A binder for this site on the MpsC domain-containing protein of Cyanophyceae (Na+-translocating membrane potential-generating system) has to cover a largely helical surface of mixed character. Leucines, isoleucines and alanines offer hydrophobic contact, but they lie among lysines, serines and backbone groups that need polar partners if they lose their water.

Target sequence: MHSQIEDFSNLEMILAERIQCLFINQLGHQPKDIYCRLLDKKLTIVVENAITKPEKLLISAGYKEIVEKARNSIEKILQPQLKQIIEEVTTSKISNILFATHLDTNYVSVIALFANKYGSSFKQKG

Starting minibinder, 64 residues: MTKPKRFAKEFLEKLYFVPDEEFEKSAEELKEVLDSYSPEEKEEFFRGLLANGKNAYKHPLKQQ

Structure prediction before any mutation:
Amino acid sequence: MHSQIEDFSNLEMILAERIQCLFINQLGHQPKDIYCRLLDKKLTIVVENAITKPEKLLISAGYKEIVEKARNSIEKILQPQLKQIIEEVTTSKISNILFATHLDTNYVSVIALFANKYGSSFKQKG
Amino acid sequence: MTKPKRFAKEFLEKLYFVPDEEFEKSAEELKEVLDSYSPEEKEEFFRGLLANGKNAYKHPLKQQ
């Protein structure tokens, strides 16, 4: 039986593909899997195997701070590009975005909050 | 190219081929090199990592 909630599986797949390309272009690394879930006024993104083997070796060598600095710099570059991708694919404006790299567990998580529900009619006033 | 930046490039290329079994040994070797670096050399290594991370998936068809 189809869900009675809006099915955004096509948009979720397009987002995952675009985000995979973003990781390849900016990090030179292909993650294992990217899961995107659009629900209500938010988008949840989980990137598995987001940490490269060189980064894992640096962490193990006691240089986690170098990796954190590199990720912090890359996230500053990635966040506006990711926002643009999300807004283009969903045709909706993001009010807030949280981007976190989890070095110990090898995930990147993103939570995007939309100002309105996707496809909002808020553009008309008066 | 400086020595720390060249090492960062070689390190990234080699590490994609390190077997999981040799992971801890490779990390110890990396630690010995980086511990010997001055703060300036560590910064150059870090910048090498950023530069080479972007190039890891260059188009398979090489130009020239």
């Amino acid at each position: 039986m189809h869900s009675q909630i809006e099915d955004f599986s096509n948009l979720e797949m397009i987002l995952a593909e675009r985000i995979q390309c973003l990781f390849i272009n900016q990090l030179g690394h292909q993650p294992k899997d990217i899961y995107c879930r659009l629900l209500d006024k938010k988008l949840t993104i989980v990137v598995e195997n987001a940490i490269t083997k060189p980064e894992k070796l640096l962490i193990s060598a006691g240089y986690k701070e170098i990796v954190e600095k590199a990720r912090n710099s890359i996230e500053k570059i990635l966040q506006p590009q990711l926002k643009q991708i999300i807004e283009e694919v969903t045709t909706s404006k993001i009010s807030n975005i949280l981007f976190a790299t989890h070095l110990d567990t090898n995930y990147v998580s993103v939570i995007a909050l939309f100002a309105n529900k996707y496809g909002s009619s808020f553009k008309q006033k008066g | 190219m400086t020595k720390p930046k060249r090492f960062a490039k070689e390190f990234l290329e080699k590490l994609y081929f390190v077997p999981d079994e040799e992971f801890e040994k490779s990390a110890e070797e990396l630690k010995e090199v980086l511990d010997s670096y001055s703060p300036e050399e560590k910064e150059e290594f870090f910048r090498g990592l950023l530069a080479n991370g972007k190039n890891a998936y260059k188009h398979p068809l090489k130009q020239q």

All structures and outcomes here are computed predictions, plausible but untested by experiment. Every mutation is in the binder, and each mutant is compared with the parent sequence, meaning the best design up to that point.

## Mutant 1

Phe23 to Leu alters a helix 2 residue lying against target Lys56, Leu57 and Ser60. In helix 3, Phe46 to Tyr changes a contact with target Ile66 and Lys69, while Asn55 to Pro replaces a residue with no steady partner. The mutant ranks lower and cannot be placed reliably. Proline may disturb the helix, though either other mutation could contribute.

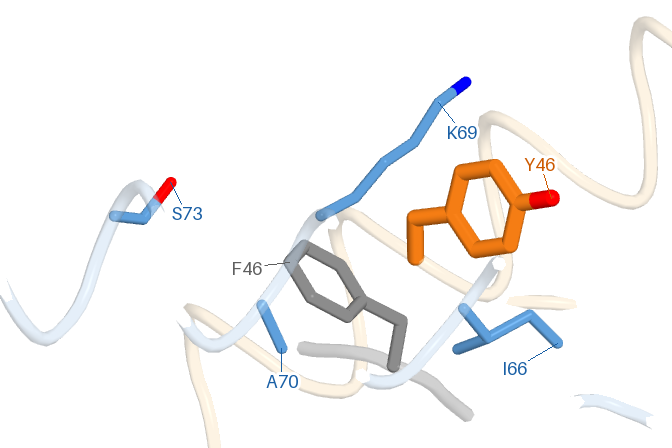
Phe46 to Tyr, with the old side chain gray, the new one orange, and target Ile66, Lys69, Ala70 and Ser73 blue. In every panel, a dashed line is a polar contact in that particular model; the text goes by what most predictions agree on, which may be fewer bonds.

## Mutant 2

The binder's loop residue Asp20 forms a salt bridge with target Lys53, and Leu30 in helix 2 meets target Leu57, Leu58 and Ala61. With Asp20 to Gln and Leu30 to Tyr, predicted binding is greatly reduced. No clear pose emerges, perhaps because a charge pair is lost while a bulky phenol crowds a hydrophobic patch.

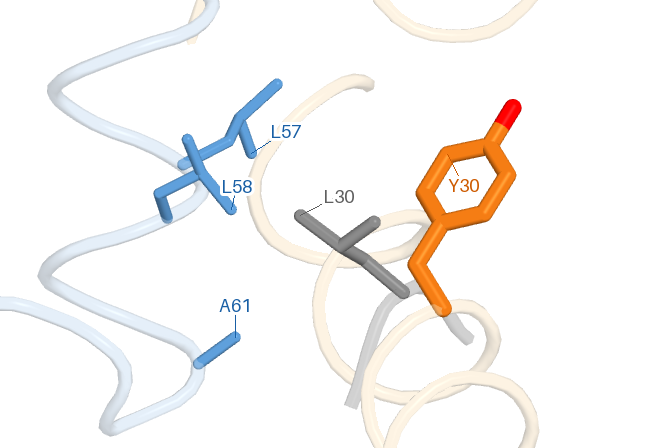
Leu30 to Tyr, superposed beside target Leu57, Leu58 and Ala61.

## Mutant 3

Phe23 to Tyr adds a hydroxyl to the ring covering target Lys56, Leu57 and Ser60. This comes out behind in the prediction, with its placement uncertain. The hydroxyl probably lacks either room or a hydrogen-bond partner.

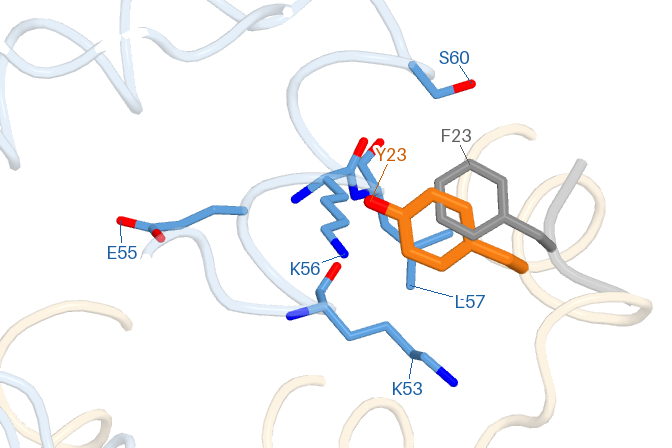
Phe23 to Tyr, superposed near target Lys56, Leu57 and Ser60.

## Mutant 4

Ala56 to Glu puts a charge on helix 3, at a position without lasting target contact. The mutation is predicted to diminish binding. There is no dependable pose, and the contacts do not explain the loss.

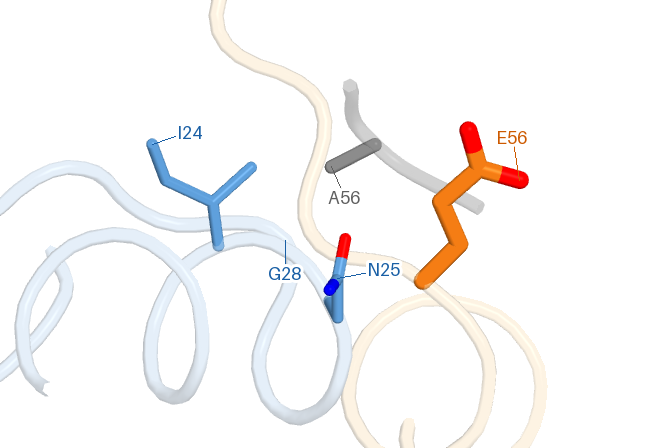
Ala56 to Glu, overlaid near target Ile24, Asn25 and Gly28.

## Mutant 5

Each binder helix takes a mutation: Phe11 to Trp against target Pro54 and Leu58, Lys31 to Ile against target Ala61, and Glu43 to Ser at a salt bridge with target Lys69. The modelled interface deteriorates sharply, leaving no settled arrangement. An oversized indole and the missing charge pair are both plausible causes.

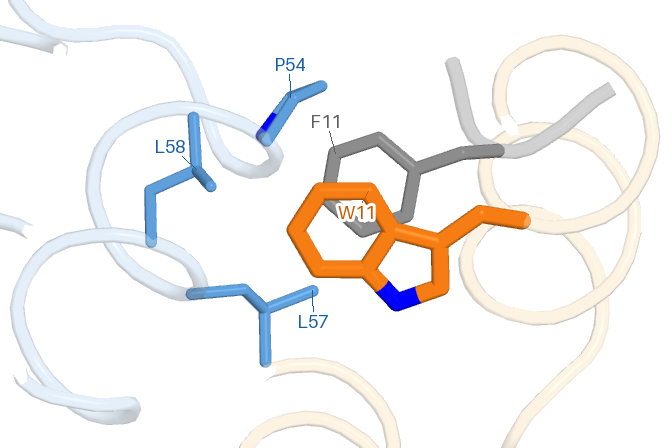
Phe11 to Trp, superposed beside target Pro54, Leu57 and Leu58.

## Mutant 6

Asp35 to Asn neutralizes a helix 2 residue hydrogen-bonded to target Tyr63, and Tyr57 to Gly removes a helix 3 ring that grazes target Ile24 and Gly28. The pair ranks lower, without a trustworthy pose. An amide may accept hydrogen bonds less well than a carboxylate, and glycine may loosen the helix.

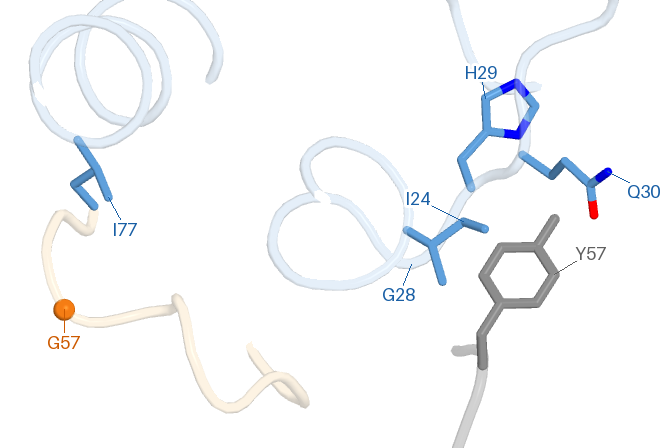
Tyr57 to Gly, overlaid near target Ile24, Gly28 and Ile77.

## Mutant 7

Tyr57 to Phe takes the hydroxyl off that same ring near target Ile24 and Gly28, while Pro60 to Ala changes a helix 3 residue with no regular contact. Predicted binding is improved, and both mutations enter the parent sequence.

Phe57 now rests on target Leu27, Glu55 and Ile74, and Ala60 on target Ser73. Elsewhere, binder Tyr16 gains target Thr52 and Pro54, and binder Lys54 reaches target Gly28. A less polar ring may bury more easily, and alanine may regularize the helix by restoring a backbone NH, but the effects cannot be separated.

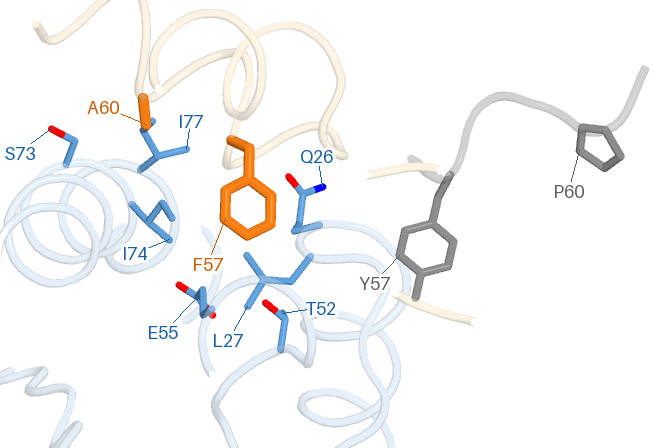
Tyr57 to Phe and Pro60 to Ala, superposed near target Leu27, Glu55, Ser73 and Ile74.

## Mutant 8

Leu34 to Trp enlarges a helix 2 residue that meets target Tyr63 through packing and a backbone hydrogen bond. Glu43 to Gln and Phe45 to Val change helix 3 residues that now only brush target Lys69 and Leu58, respectively. The mutant comes out far behind in the prediction, its position unresolved. Tryptophan could crowd the target tyrosine, and valine could leave the binder's core underfilled.

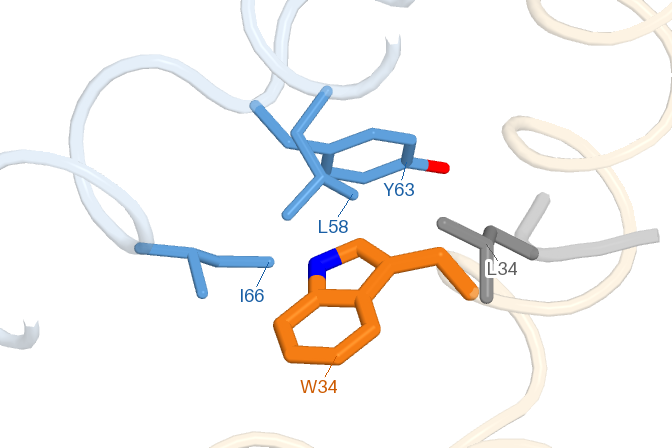
Leu34 to Trp beside target Leu58, Tyr63 and Ile66.

## Mutant 9

Phe23 to Ile exchanges the ring on target Lys56, Leu57 and Ser60 for a branched aliphatic group. Predicted binding is much reduced, and no convincing complex forms. Hydrophobicity alone seems insufficient here: isoleucine probably lacks the reach and flat face needed to span this stretch of target helix.

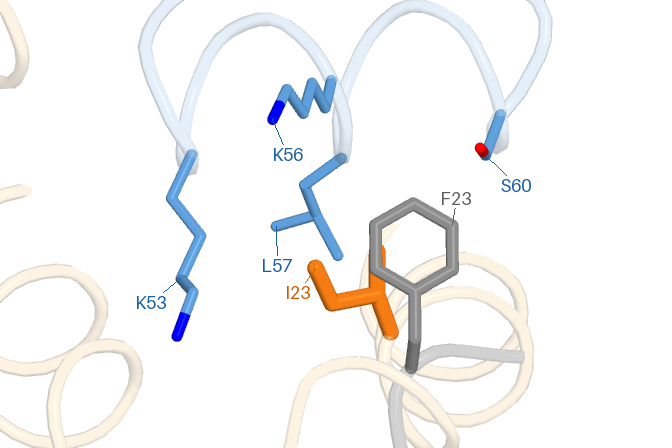
Phe23 to Ile with target Lys53, Lys56, Leu57 and Ser60.

## Mutant 10

Tyr16, in binder helix 1, hydrogen-bonds to the backbone of target Leu27 and leans on target Thr52 and Pro54, while binder Asp35 bonds to target Tyr63. Combining Tyr16 to Met with Asp35 to Trp ranks far lower. The pose becomes uncertain, plausibly because neither replacement can reproduce the original side chain's hydrogen bonding.

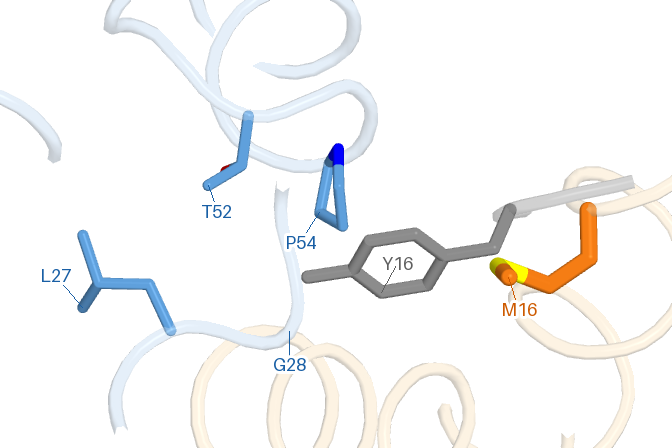
Tyr16 to Met with target Leu27, Gly28, Thr52 and Pro54.

## Mutant 11

Leu30 to His brings a polar ring to target Leu57, Leu58 and Ala61, and Ala60 to Trp adds bulk at the contact with target Ser73. The modelled interface deteriorates badly and loses its defined geometry. Burying histidine among leucines is likely costly, and the tryptophan may not fit.

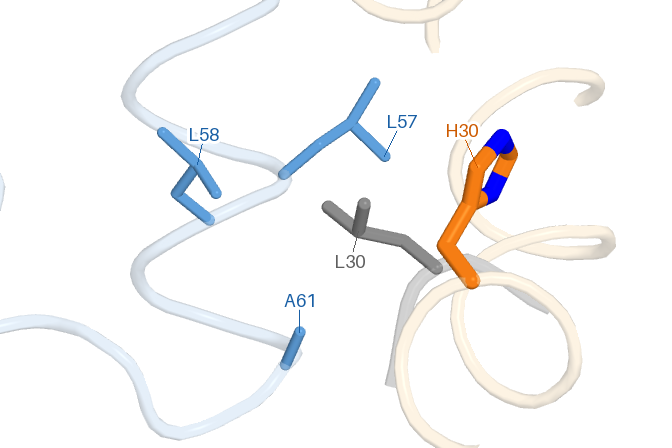
Leu30 to His, overlaid beside target Leu57, Leu58 and Ala61.

## Mutant 12

Here Phe23 to Leu, facing target Lys56, Leu57 and Ser60, joins Lys31 to Met, at target Ala61, and Phe46 to Arg, whose ring now touches target Leu58, Tyr63 and Ile66. Together they are predicted to diminish binding severely, with no reliable placement. A charge in nonpolar surroundings could be responsible, as could losing the ring at binder position 23.

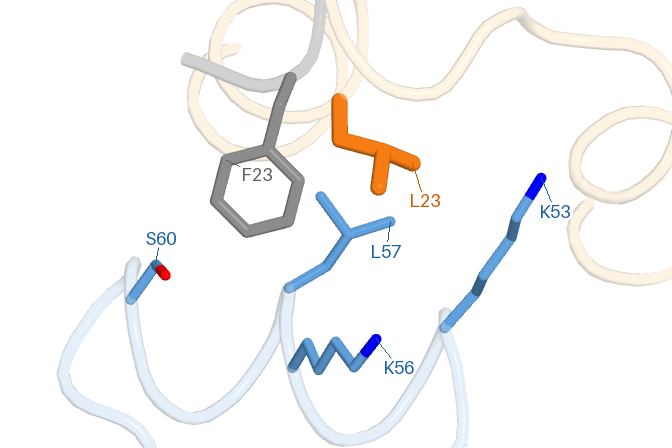
Phe23 to Leu with target Lys53, Lys56, Leu57 and Ser60.

## Mutant 13

Asp35 to Glu lengthens the partner of target Tyr63 by one methylene and keeps its charge. The mutant ranks far lower and has no well-defined pose. This suggests that the hydrogen bonding depends on exactly where the carboxylate sits.

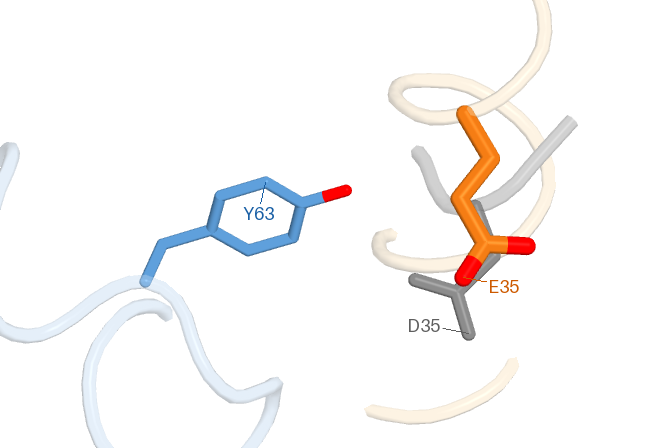
Asp35 to Glu beside target Tyr63.

## Mutant 14

In helix 1, Phe11 to Val shrinks a residue now skimming target Leu57, and Leu12 to Ile reshapes a contact with target Pro54. Phe46 to Leu replaces the helix 3 ring on target Leu58, Tyr63 and Ile66. The combination comes out ahead in the prediction and becomes the parent sequence.

Val11 has no steady contact, Ile12 keeps target Pro54, and Leu46 meets target Ile66, Lys69 and Ala70. Binder Leu49 gains target Leu58, and binder Leu50 gains target Ala70 and Ser73, although binder Lys54 and Asn55 lose their packing around target Gln26 to Gly28. Smaller side chains may let the middle of helix 3 settle closer, but no single mutation can take the credit.

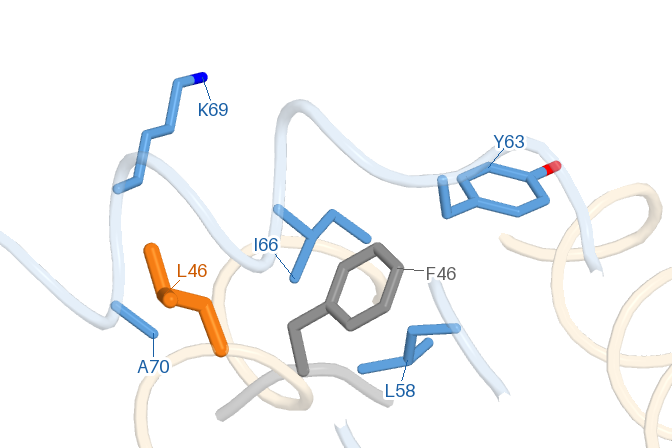
Phe46 to Leu among target Leu58, Tyr63, Ile66, Lys69 and Ala70.

## Mutant 15

Leu50 to Val shortens the helix 3 side chain on target Ala70, Ser73 and Ile74. It is predicted to boost binding and is carried forward. Val50 keeps the same partners, while binder Lys54 gains a backbone-to-backbone hydrogen bond with target Gln26. The compact side chain probably preserves the hydrophobic contact while allowing the main chains to approach one turn further along.

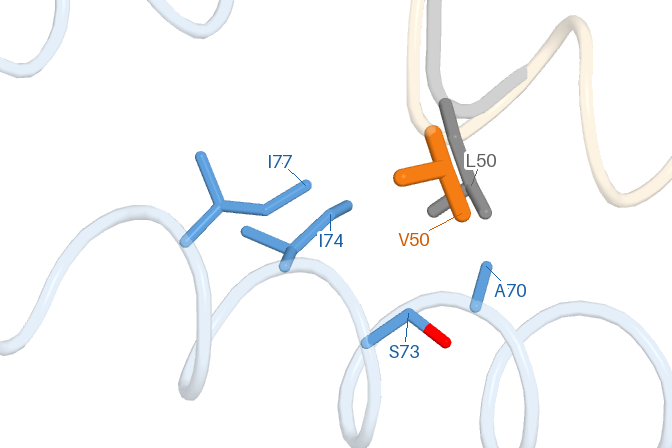
Leu50 to Val with target Ala70, Ser73, Ile74 and Ile77.

## Mutant 16

Three residues grow: Phe23 to Trp over target Lys53, Lys56, Leu57 and Ser60; Leu30 to Phe over target Leu57 and Leu58; and Gly53 to Gln, where the helix 3 backbone bonds to that of target Gly28. Predicted binding is strongly reduced, and the docking is unclear. Crowding at any of these positions could hold the chains apart.

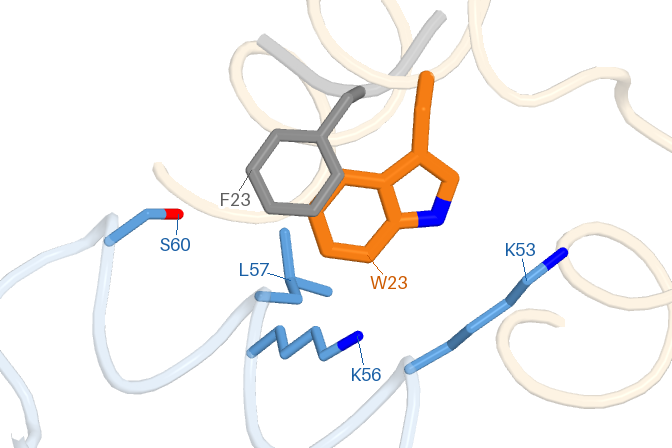
Phe23 to Trp with target Lys53, Lys56, Leu57 and Ser60.

## Mutant 17

Leu15 to Ser changes a helix 1 contact with target Pro54 and Leu57. It comes with Phe23 to Ile, on target Lys53, Lys56, Leu57 and Ser60, and Val50 to Glu, on target Ala70, Ser73 and Ile74. The mutant ranks lower.

Ser15 touches target Lys53 and Pro54, Ile23 retains only target Lys53, and Glu50 hydrogen-bonds to target Ser73 but loses Ile74. Binder Val18 also leaves target Leu57, and binder Tyr16 loses its bond to target Leu27. New contacts, including binder Ala27 on target Ala61 and binder Phe45 on target Ile66, apparently cannot offset the poorer coverage of target Leu57.

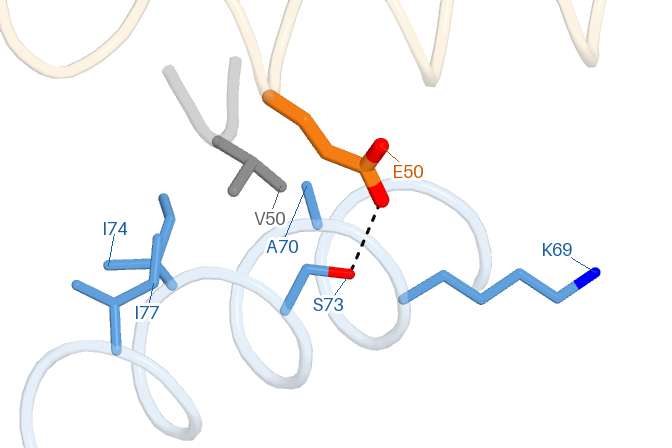
Val50 to Glu near target Lys69, Ala70, Ser73 and Ile74.

## Mutant 18

Leu30 to Phe now appears alone, at the contact with target Leu57 and Leu58. It falls far behind in the prediction, with no credible pose. Since phenylalanine is also hydrophobic, shape is the likely problem, consistent with the mutants carrying tyrosine or histidine here.

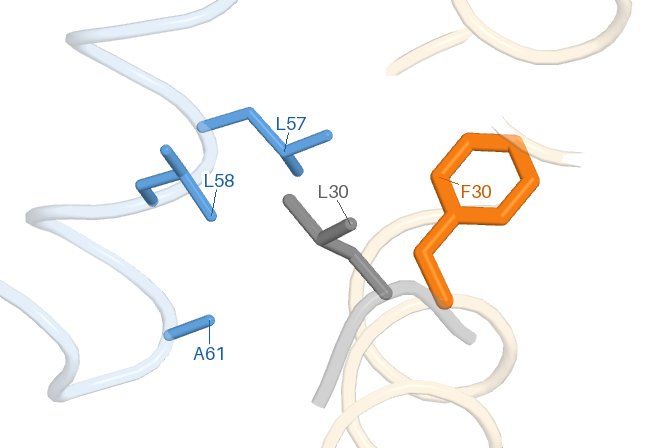
Leu30 to Phe beside target Leu57, Leu58 and Ala61.

## What the target wants

The best design is mutant 15, which ranks far higher than the start. It carries Phe11 to Val, Leu12 to Ile, Phe46 to Leu, Leu50 to Val, Tyr57 to Phe and Pro60 to Ala.

Final sequence: MTKPKRFAKEVIEKLYFVPDEEFEKSAEELKEVLDSYSPEEKEEFLRGLVANGKNAFKHALKQQ

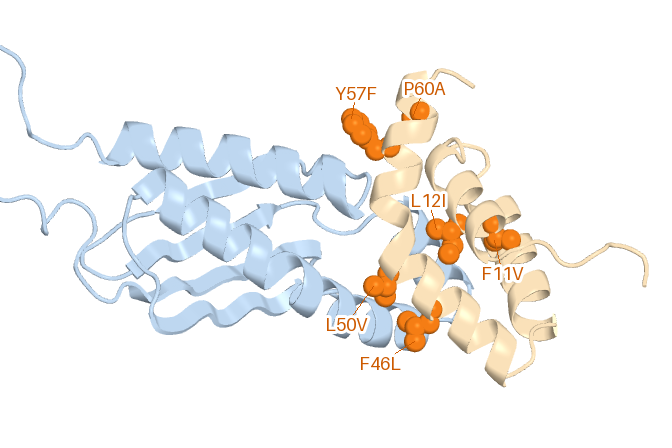
The final complex, with the target pale blue, the binder pale orange and side chains that differ from the start as orange spheres.

The predictions favor a closely fitted hydrophobic cover over target Leu57 and Leu58, supplied by binder Leu15, Val18, Phe23, Leu30, Phe45 and Leu49. Among the residues tried, binder position 23 prefers a plain phenyl ring and position 30 a leucine. Along helix 3, modest aliphatic side chains, Leu46 and Val50, suit the target surface from Ile66 to Ile74, while binder Phe57 ends up against target Ile24.

Polar contacts surround this cover in the model. Binder Asp20 pairs with target Lys53, the short carboxylate of binder Asp35 meets target Tyr63, and binder Tyr16 bonds to the backbone of target Leu27. The main chains of binder Gly53 and Lys54 bond to target Gly28 and Gln26, respectively.

Single mutations argue against tyrosine or isoleucine at binder position 23, phenylalanine at 30, and glutamate at 35 or 56. Less directly, the combined mutants caution against tryptophans at the interface, polar replacements in the hydrophobic cover, and new prolines or glycines in helix 3.